A surface that mixes acidic side chains with exposed hydrophobic ones poses an awkward chemical problem. A binder has to cover the greasy parts without stranding the carboxylates beside them, which give up water only at a cost. That was the problem on an anti-sigma factor antagonist from an unclassified Streptomyces, and the binder was a nanobody. The structures and effects on binding that follow were all computed, so they are plausible guesses and were never measured.

The target sequence was: MANGWTVVEANEEIDIVSAPLVHAAVIRRLAEDHRHFVLDLCSTHFLDSMGLGMIVAVTKRIKTRQGSLRIACSDERLLRVFFLGGLRHIYSFHDSVEQAIAQPPSEEGLAGWPGRRN

The starting nanobody, numbered sequentially rather than by an antibody scheme, was: QVQLVESGGGLVQAGGSLRLSCAASGYTLSGSSTGWYRQAPGKERELVAGISSRSSRTYYADSVKGRFTISRDNAKNTVYLQMNSLKPEDTAVYYCAADKSDDFDDTYWGQGTQVTVSS

Predicted complex (target, then binder):
Amino acid sequence: MANGWTVVEANEEIDIVSAPLVHAAVIRRLAEDHRHFVLDLCSTHFLDSMGLGMIVAVTKRIKTRQGSLRIACSDERLLRVFFLGGLRHIYSFHDSVEQAIAQPPSEEGLAGWPGRRN
Amino acid sequence: QVQLVESGGGLVQAGGSLRLSCAASGYTLSGSSTGWYRQAPGKERELVAGISSRSSRTYYADSVKGRFTISRDNAKNTVYLQMNSLKPEDTAVYYCAADKSDDFDDTYWGQGTQVTVSS
Repeated sequence: MANGWTVVEANEEIDIVSAPLVHAAVIRRLAEDHRHFVLDLCSTHFLDSMGLGMIVAVTKRIKTRQGSLRIACSDERLLRVFFLGGLRHIYSFHDSVEQAIAQPPSEEGLAGWPGRRN
Repeated sequence: QVQLVESGGGLVQAGGSLRLSCAASGYTLSGSSTGWYRQAPGKERELVAGISSRSSRTYYADSVKGRFTISRDNAKNTVYLQMNSLKPEDTAVYYCAADKSDDFDDTYWGQGTQVTVSS
């Protein structure tokens, strides 16, 4: 854990094969009473609709535990996947893990979820 | 328009085998992540096996590891699920799904094929 955040590193490709592994890592940490996550996409160069569905699924699980999720990603191609998927306003996006964890967990993690703004 | 059609389901005794097929039309599976999901009555749909779009990487749920094998035949535009050593717990409707990489409106889904394993 770093500054109250649990950083989960994603694979270089997030698709039907790797998404279950990321999902399981988050679920295990939730069972260990972790609630505040950064999904590290800094090494990720491919994300498809099935990978995006996994991210939405883990978000729902984290929200059930009153937790928060931030996305570390500066690759505009990947950011476009979130934007086209209608998730631009759901997550806090950060250029790096260092930026994502700079402030301890607080209101930002839950501010955009669920539908705090339209 | 895209259509995924599952076939190969049926009734089989425990310990038996089935092979499911997912044939695609209007869409080329060779560049797409494809997977098999299943849903038993009253339960959530779960991912059973997946095959990546960009490599030969595969995923299997723990409950089917060592018993099920996913494969892709690009010439036939078809994905298969070989199911061996079937158990009553494998009874479900099995769905094929494929990724729509350039459009995030949706994942393509088939209509499903019933698999029933009797003890």

On one side of the site, the nanobody's CDR1 Ser33 and framework Leu47 rested on the target's Ile16, and Ser33 also hydrogen-bonded to the target's Asp48. From CDR2, Arg54 and Arg57 reached the target's acids Glu13 and Asp15, while Tyr59 covered its Val17 and Pro20. On the other side, CDR3 held the target's Ser49 through Asp99 and Thr107, and laid Phe104 against the target's Asp48, Val81 and Leu84. This design was the current lead at the outset, and each trial mutated whichever nanobody held that place.

The first trial combined Arg57 to Lys with Phe104 to Leu, and the predicted affinity was essentially unaltered. Lysine kept the charge but lost the salt bridges to the target's Glu13 and Asp15, and leucine retained only the packing on the target's Val81. The lost contacts apparently mattered little, and the lead stayed.

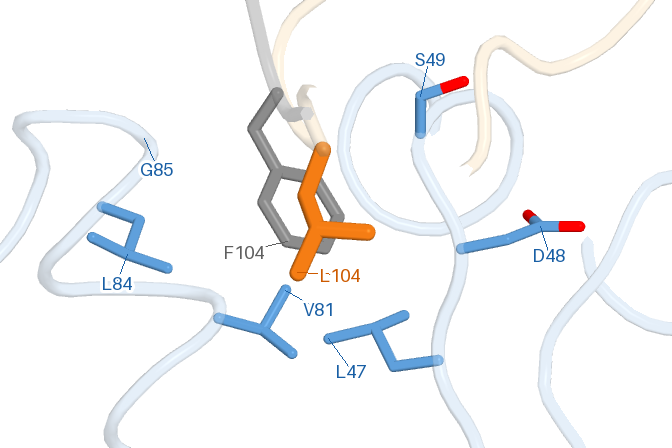
Phe104 to Leu near the target's Asp48, Val81 and Leu84, with the old side chain gray, the new one orange and target residues blue. These views use one predicted model apiece and draw its polar contacts as dashes; the text follows the consensus of the predictions, so the two can differ.

With Ser52 to Gly and Arg57 to Ala in the sequence, the expected affinity was about unchanged. Both CDR2 positions now only grazed the target, although Ser33 gained a hydrogen bond to the backbone of the target's Ile16, and Phe104 reached its Leu52. Even the charge at position 57 seemed dispensable, but neither mutation was kept.

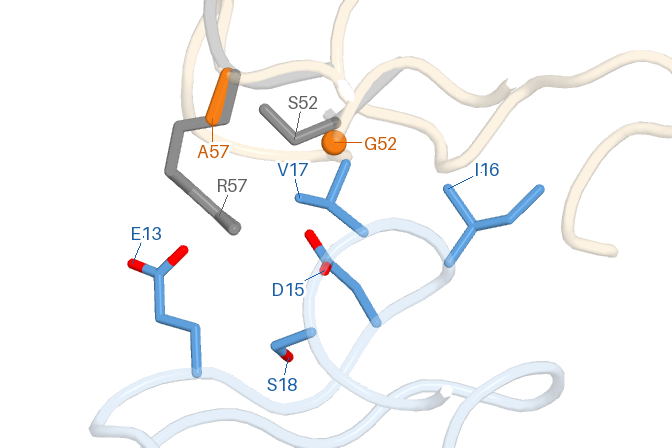
Arg57 to Ala and Ser52 to Gly beside the target's Glu13, Asp15 and Val17.

Under Gly35 to Arg and Arg54 to Phe, the modelled interface became far weaker. The variant could not be placed reliably, so any explanation rests on the old contacts. Gly35, in CDR1, had lain close to the target's Ile16, where a long cation probably had no room. Phenylalanine also gave up the salt bridge to the target's Glu13.

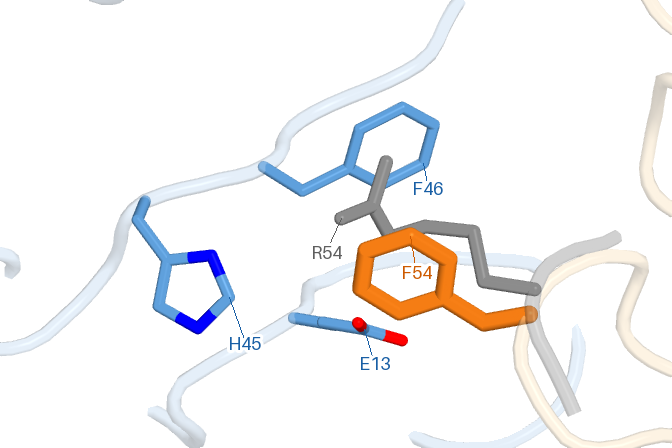
Arg54 to Phe, laid onto the earlier pose, near the target's Glu13, His45 and Phe46.

In the model, Arg54 to Thr with Tyr59 to Lys probably impaired recognition severely, and the binding arrangement became uncertain. Threonine was likely too short to cover the target's Phe46 as arginine had. Lysine replaced a flat ring with a flexible, charged chain over the target's nonpolar Val17 and Pro20. Either could have been responsible.

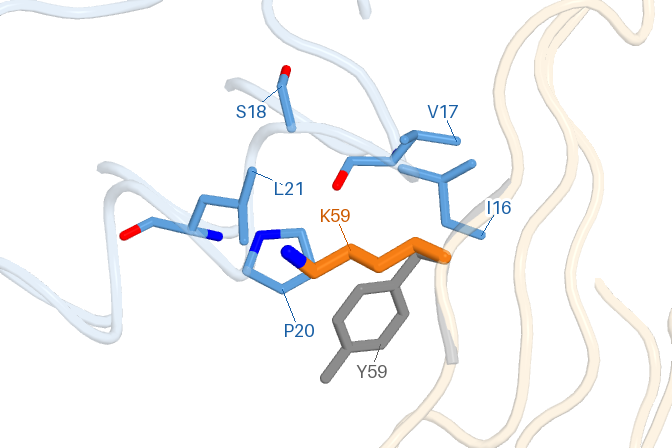
Tyr59 to Lys, laid onto the earlier pose, beside the target's Val17 and Pro20.

The binder with Ser33 to Arg and Tyr59 to Glu was predicted to underperform the current lead by a wide margin, and it found no settled position. Arginine might seem a natural partner for the target's Asp48, but little Ser33 already reached that residue, suggesting tight quarters. Glutamate, meanwhile, brought a carboxylate to the hydrophobic patch that tyrosine had covered.

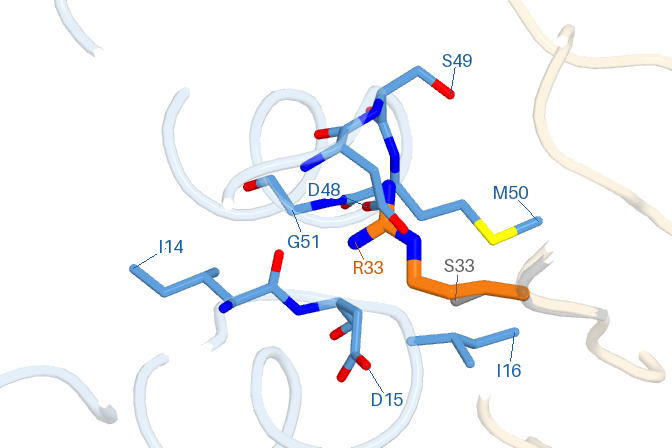
Ser33 to Arg, laid onto the earlier pose, among the target's Asp15, Ile16 and Asp48.

The variant with Arg54 to Lys and Tyr59 to Val was predicted to bind more weakly than the current lead. Its placement was doubtful, even though one mutation preserved charge and the other offered a nonpolar side chain. Valine may have been too small to span the target's Val17 and Pro20, or lysine may have fitted less well against its Glu13 and Phe46.

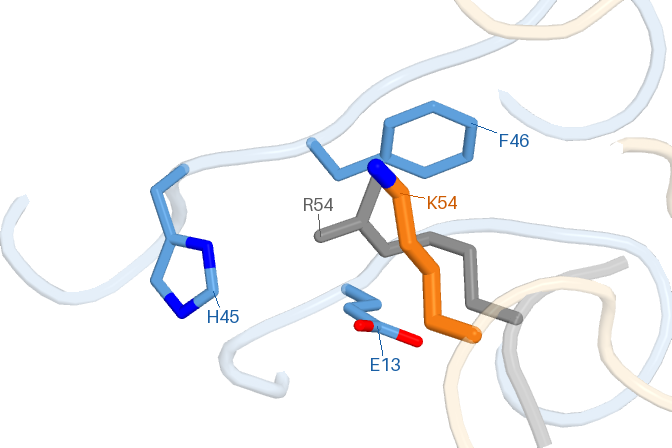
Arg54 to Lys near the target's Glu13, His45 and Phe46.

For Ser52 to Ile with Thr107 to Ala, the computed affinity was badly compromised, with no dependable complex to inspect. Isoleucine put branched bulk where serine had just brushed the target's Asp15 and Val17. Alanine removed the CDR3 hydroxyl that bonded to the target's Ser49. Crowding and a lost hydrogen bond were both plausible causes.

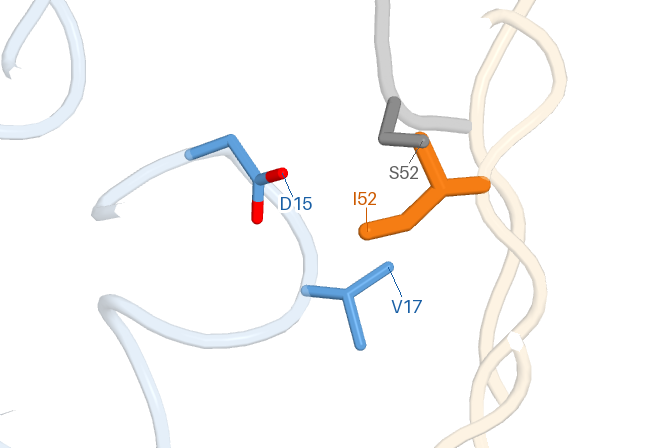
Ser52 to Ile beside the target's Asp15 and Val17.

Once Ser33 to Tyr and Ser52 to Gln were in place, the predicted affinity was much lower and the orientation unresolved. Both new side chains could still form hydrogen bonds, so size was the likelier trouble. The serines had sat against the target's loop from Asp15 to Val17, and larger residues may have held it away.

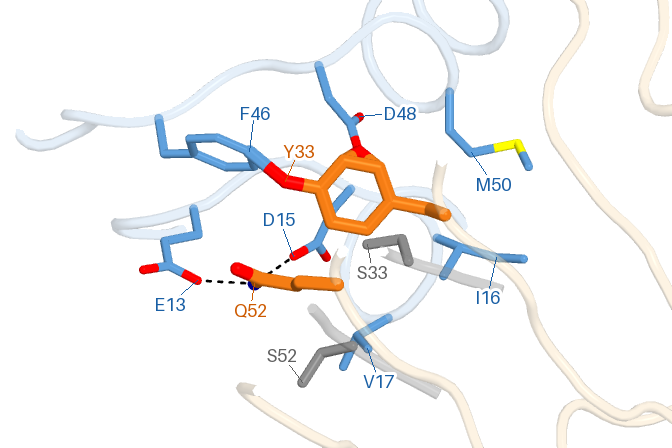
Ser33 to Tyr and Ser52 to Gln near the target's Asp15, Ile16, Val17 and Asp48.

Under Ser52 to Gly and Phe104 to Ser, the modelled interface became neither appreciably stronger nor weaker. Glycine again made only glancing contact. Serine surrendered the ring's packing on the target's Asp48, Val81 and Leu84, while the binder's Asp106 gained a backbone hydrogen bond to the target's Ser49. Polar contact may have offset the lost packing, and the lead was unchanged.

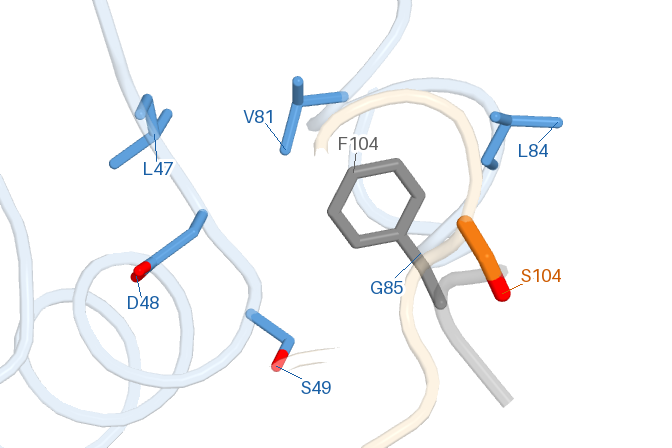
Phe104 to Ser near the target's Asp48, Ser49, Val81 and Leu84.

As modelled, Tyr59 to Lys with Ala98 to Leu probably did serious harm to recognition, leaving no credible binding arrangement. Lysine again removed the ring from the target's Val17 and Pro20, and leucine enlarged a CDR3 residue that had only skimmed the target's Met50. The recurring lysine drew suspicion, though it had not been tested alone.

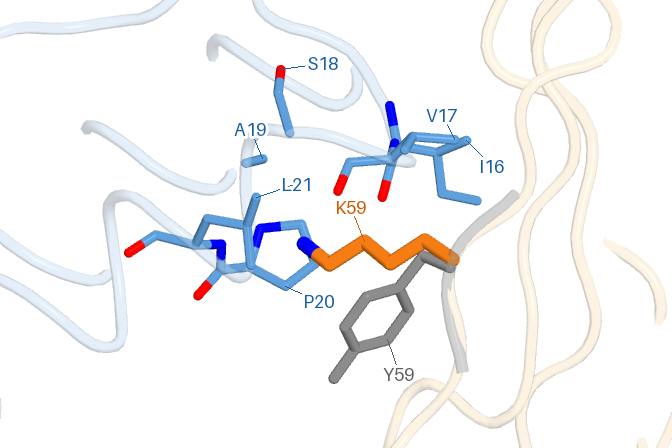
Tyr59 to Lys, laid onto the earlier pose, near the target's Ile16, Val17 and Pro20.

The binder with Tyr59 to Trp and Phe104 to His was predicted to outbind the current lead, and both mutations were carried forward. Tryptophan kept the packing on the target's Val17 and Pro20. Histidine lay against the target's Phe46, Asp48 and Val81, and its backbone hydrogen-bonded to the backbone of the target's Ser49. A smaller, polar ring plausibly suited this partly acidic spot.

The neighbors shifted too. The binder's Ser52 settled onto the target's Val17, its Asp105 met the target's Leu84, and its Asp106 backbone bonded to the target's Ser49. The predicted gain came even though Arg57 lost its salt bridges and Asp99 left the target's Met50.

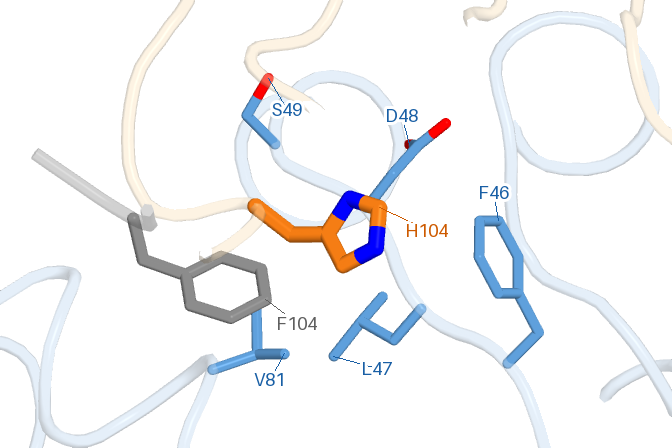
Phe104 to His, with the old binder laid onto the new pose, near the target's Phe46, Asp48, Ser49 and Val81.

The variant with Arg54 to Leu and Asp105 to Thr was expected to bind on par with this new lead and was not adopted. Leucine still packed on the target's Glu13 and Phe46, and threonine on its Leu84. The salt bridge from position 54 vanished, while Arg57 regained one with the target's Asp15. Positive charge at position 54 therefore looked optional, at least in this setting.

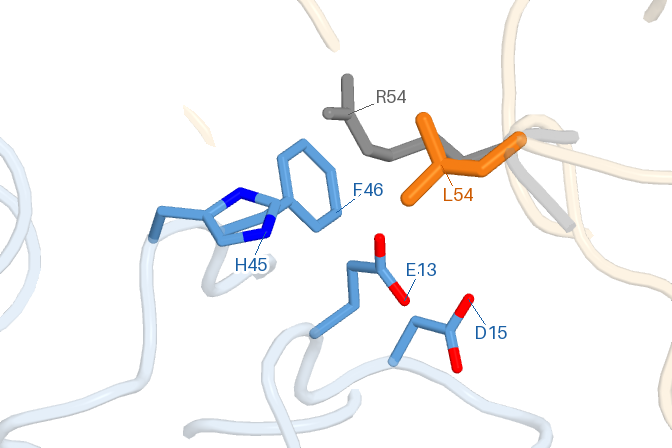
Arg54 to Leu beside the target's Glu13 and Phe46.

For Gly35 to Val with Ser52 to Tyr, the expected affinity was heavily compromised, and no clear complex emerged. In the current lead, Ser52 hydrogen-bonded to the target's Asp15 and packed on its Val17, while Gly35 lay near its Ile16 and Met50. Both mutations added volume where there was probably little space.

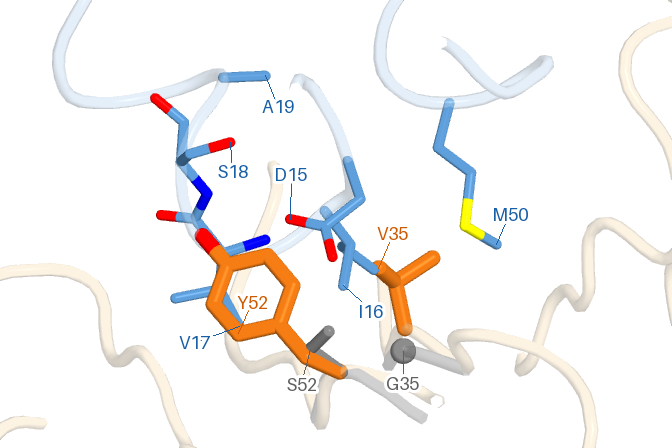
Ser52 to Tyr and Gly35 to Val, laid onto the earlier pose, near the target's Asp15, Ile16, Val17 and Met50.

With Ser52 to Asn and Thr58 to Ile in the sequence, the computed affinity was about the same, so the lead stood. Asparagine lost the hydrogen bond to the target's Asp15 but stayed against its Val17, which position 58 merely grazed before and after. Position 52 apparently accepted a modest enlargement and could do without that bond.

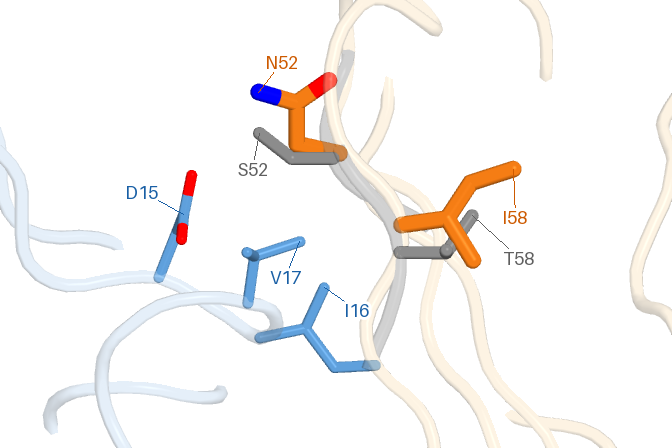
Ser52 to Asn and Thr58 to Ile near the target's Asp15, Ile16 and Val17.

Under Ser52 to Arg and Arg54 to Asp, the predicted interface became much weaker and its geometry uncertain. Arginine offered a countercharge to the target's Asp15, but from a position that seemed to prefer compact residues. Aspartate turned the attraction to the target's Glu13 into a likely repulsion and offered little surface to its Phe46.

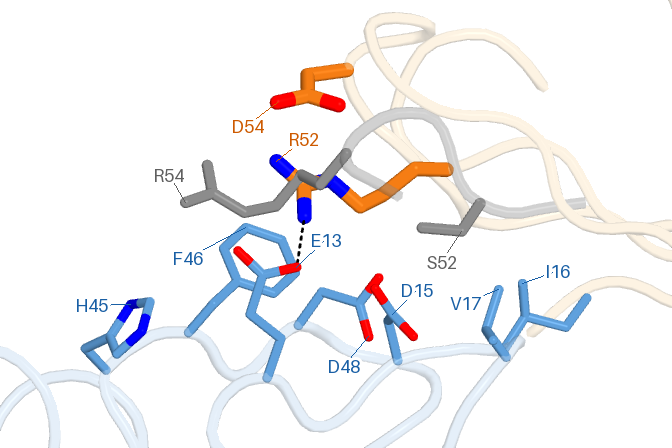
Ser52 to Arg and Arg54 to Asp near the target's Glu13, Asp15 and Phe46.

According to the model, His104 to Asn with Asp106 to Lys probably impaired recognition. Asparagine made no lasting contact with the target, and position 106 lost its backbone hydrogen bond to the target's Ser49. The binder's Tyr37 and Asp99 picked up packing on the target's Met50, apparently without making up the difference. Since backbone bonds were lost through side-chain changes, CDR3 may have shifted.

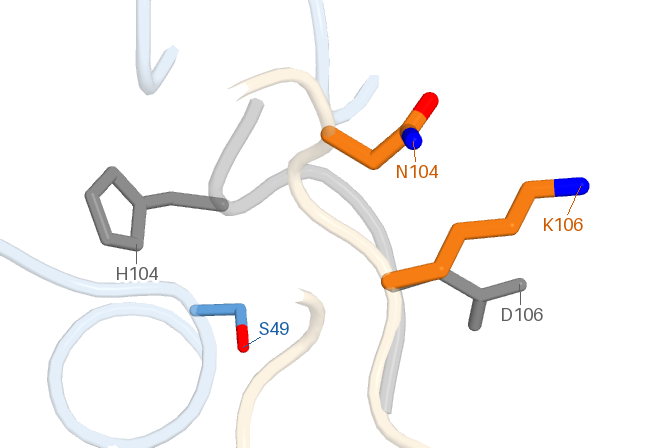
His104 to Asn and Asp106 to Lys, with the old binder laid onto the new pose, near the target's Ser49.

The binder with Gly50 to Asp and Asp99 to Asn was predicted to fall far short of the current lead, with no trustworthy placement. Asp99 had sat near the target's like-charged Asp48, so neutralizing it could look attractive, but it also bonded to both the backbone and side chain of the target's Ser49. Asparagine may have disturbed that arrangement, or the new CDR2 aspartate may have been buried against the target's Ile16 and Val17.

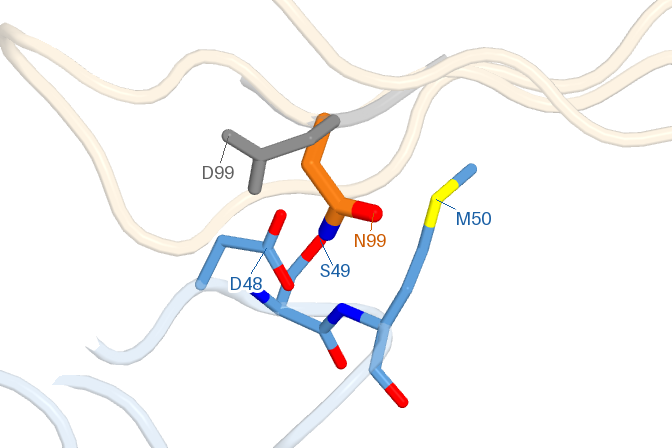
Asp99 to Asn, laid onto the earlier pose, beside the target's Asp48, Ser49 and Met50.

The variant with Ala97 to Arg and Asp99 to Arg was expected to bind far more weakly than the current lead, and could not be positioned with confidence. Arginine at 99 complemented the target's Asp48 in charge, but could not accept hydrogen bonds from its Ser49 as a carboxylate could. Arginine at 97 added considerable bulk near the target's Met50.

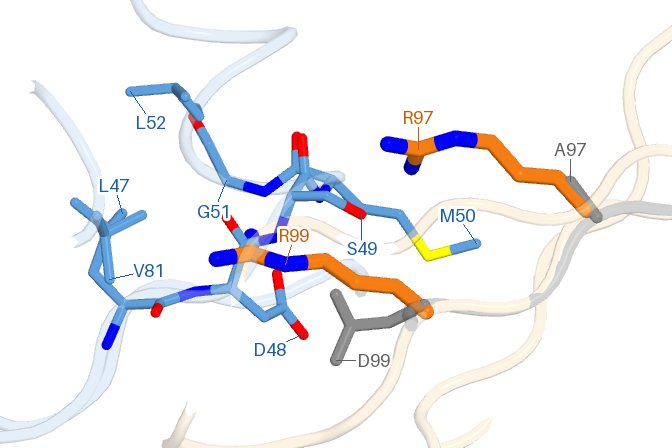
Asp99 to Arg and Ala97 to Arg, laid onto the earlier pose, near the target's Asp48, Ser49 and Met50.

For Trp59 to Tyr with Asp105 to Ala, the predicted affinity was improved, and both mutations were kept. The restored tyrosine covered the target's Val17 and Pro20 as tryptophan had, and alanine packed on its Leu84 as aspartate had, so the contacts alone did not explain the gain. A methyl group may have suited leucine better than a carboxylate, although the earlier threonine, paired with Arg54 to Leu, had brought no net benefit.

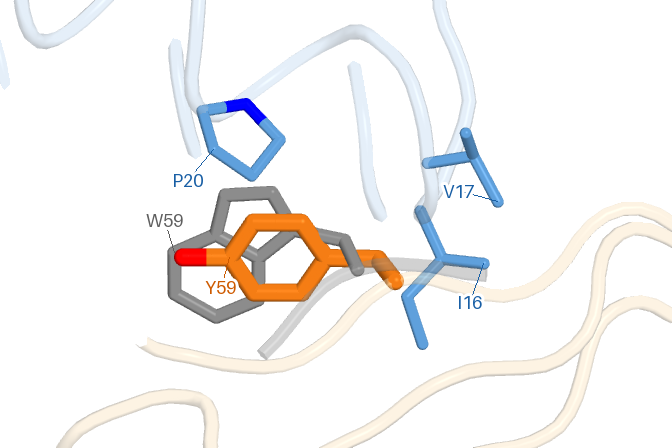
Trp59 to Tyr beside the target's Ile16, Val17 and Pro20.

That design was the best overall, and its sequence was: QVQLVESGGGLVQAGGSLRLSCAASGYTLSGSSTGWYRQAPGKERELVAGISSRSSRTYYADSVKGRFTISRDNAKNTVYLQMNSLKPEDTAVYYCAADKSDDHADTYWGQGTQVTVSS

It differed from the start only by Phe104 to His and Asp105 to Ala, both in CDR3. Its predicted binding was far better than the starting nanobody's, although the modelled interface was only moderately certain.

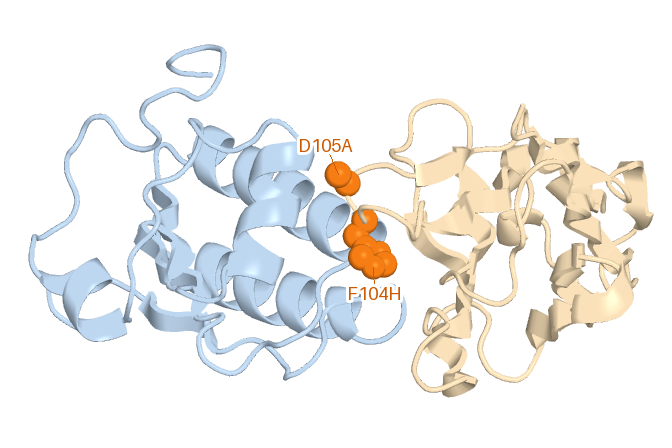
The final complex, with the target pale blue, the binder pale orange and the side chains that differ from the start shown as orange spheres.

So what did this target want? The predictions favored an aromatic residue, tyrosine or tryptophan, at binder position 59 over the target's Val17 and Pro20. They favored a CDR3 that held the target's Ser49 through Asp99, Thr107 and the backbones of positions 104 and 106, with histidine at 104 against the target's Phe46, Asp48 and Val81, and alanine at 105 against its Leu84. Around the target's Asp15 to Val17, they favored compact residues at binder positions 33, 35, 50 and 52, alongside framework Leu47. Arginine or leucine served at position 54 against the target's Glu13 and Phe46, while the salt bridges from position 57 appeared expendable.

The predictions argued against bulk at those compact positions or at 97 and 98, against charge over the target's Val17 and Pro20, and against replacing Asp99 merely because an acid lay nearby. Because the mutations came in pairs, each of these preferences remained an inference, but together they favored close fit and hydrogen bonding over added positive charge.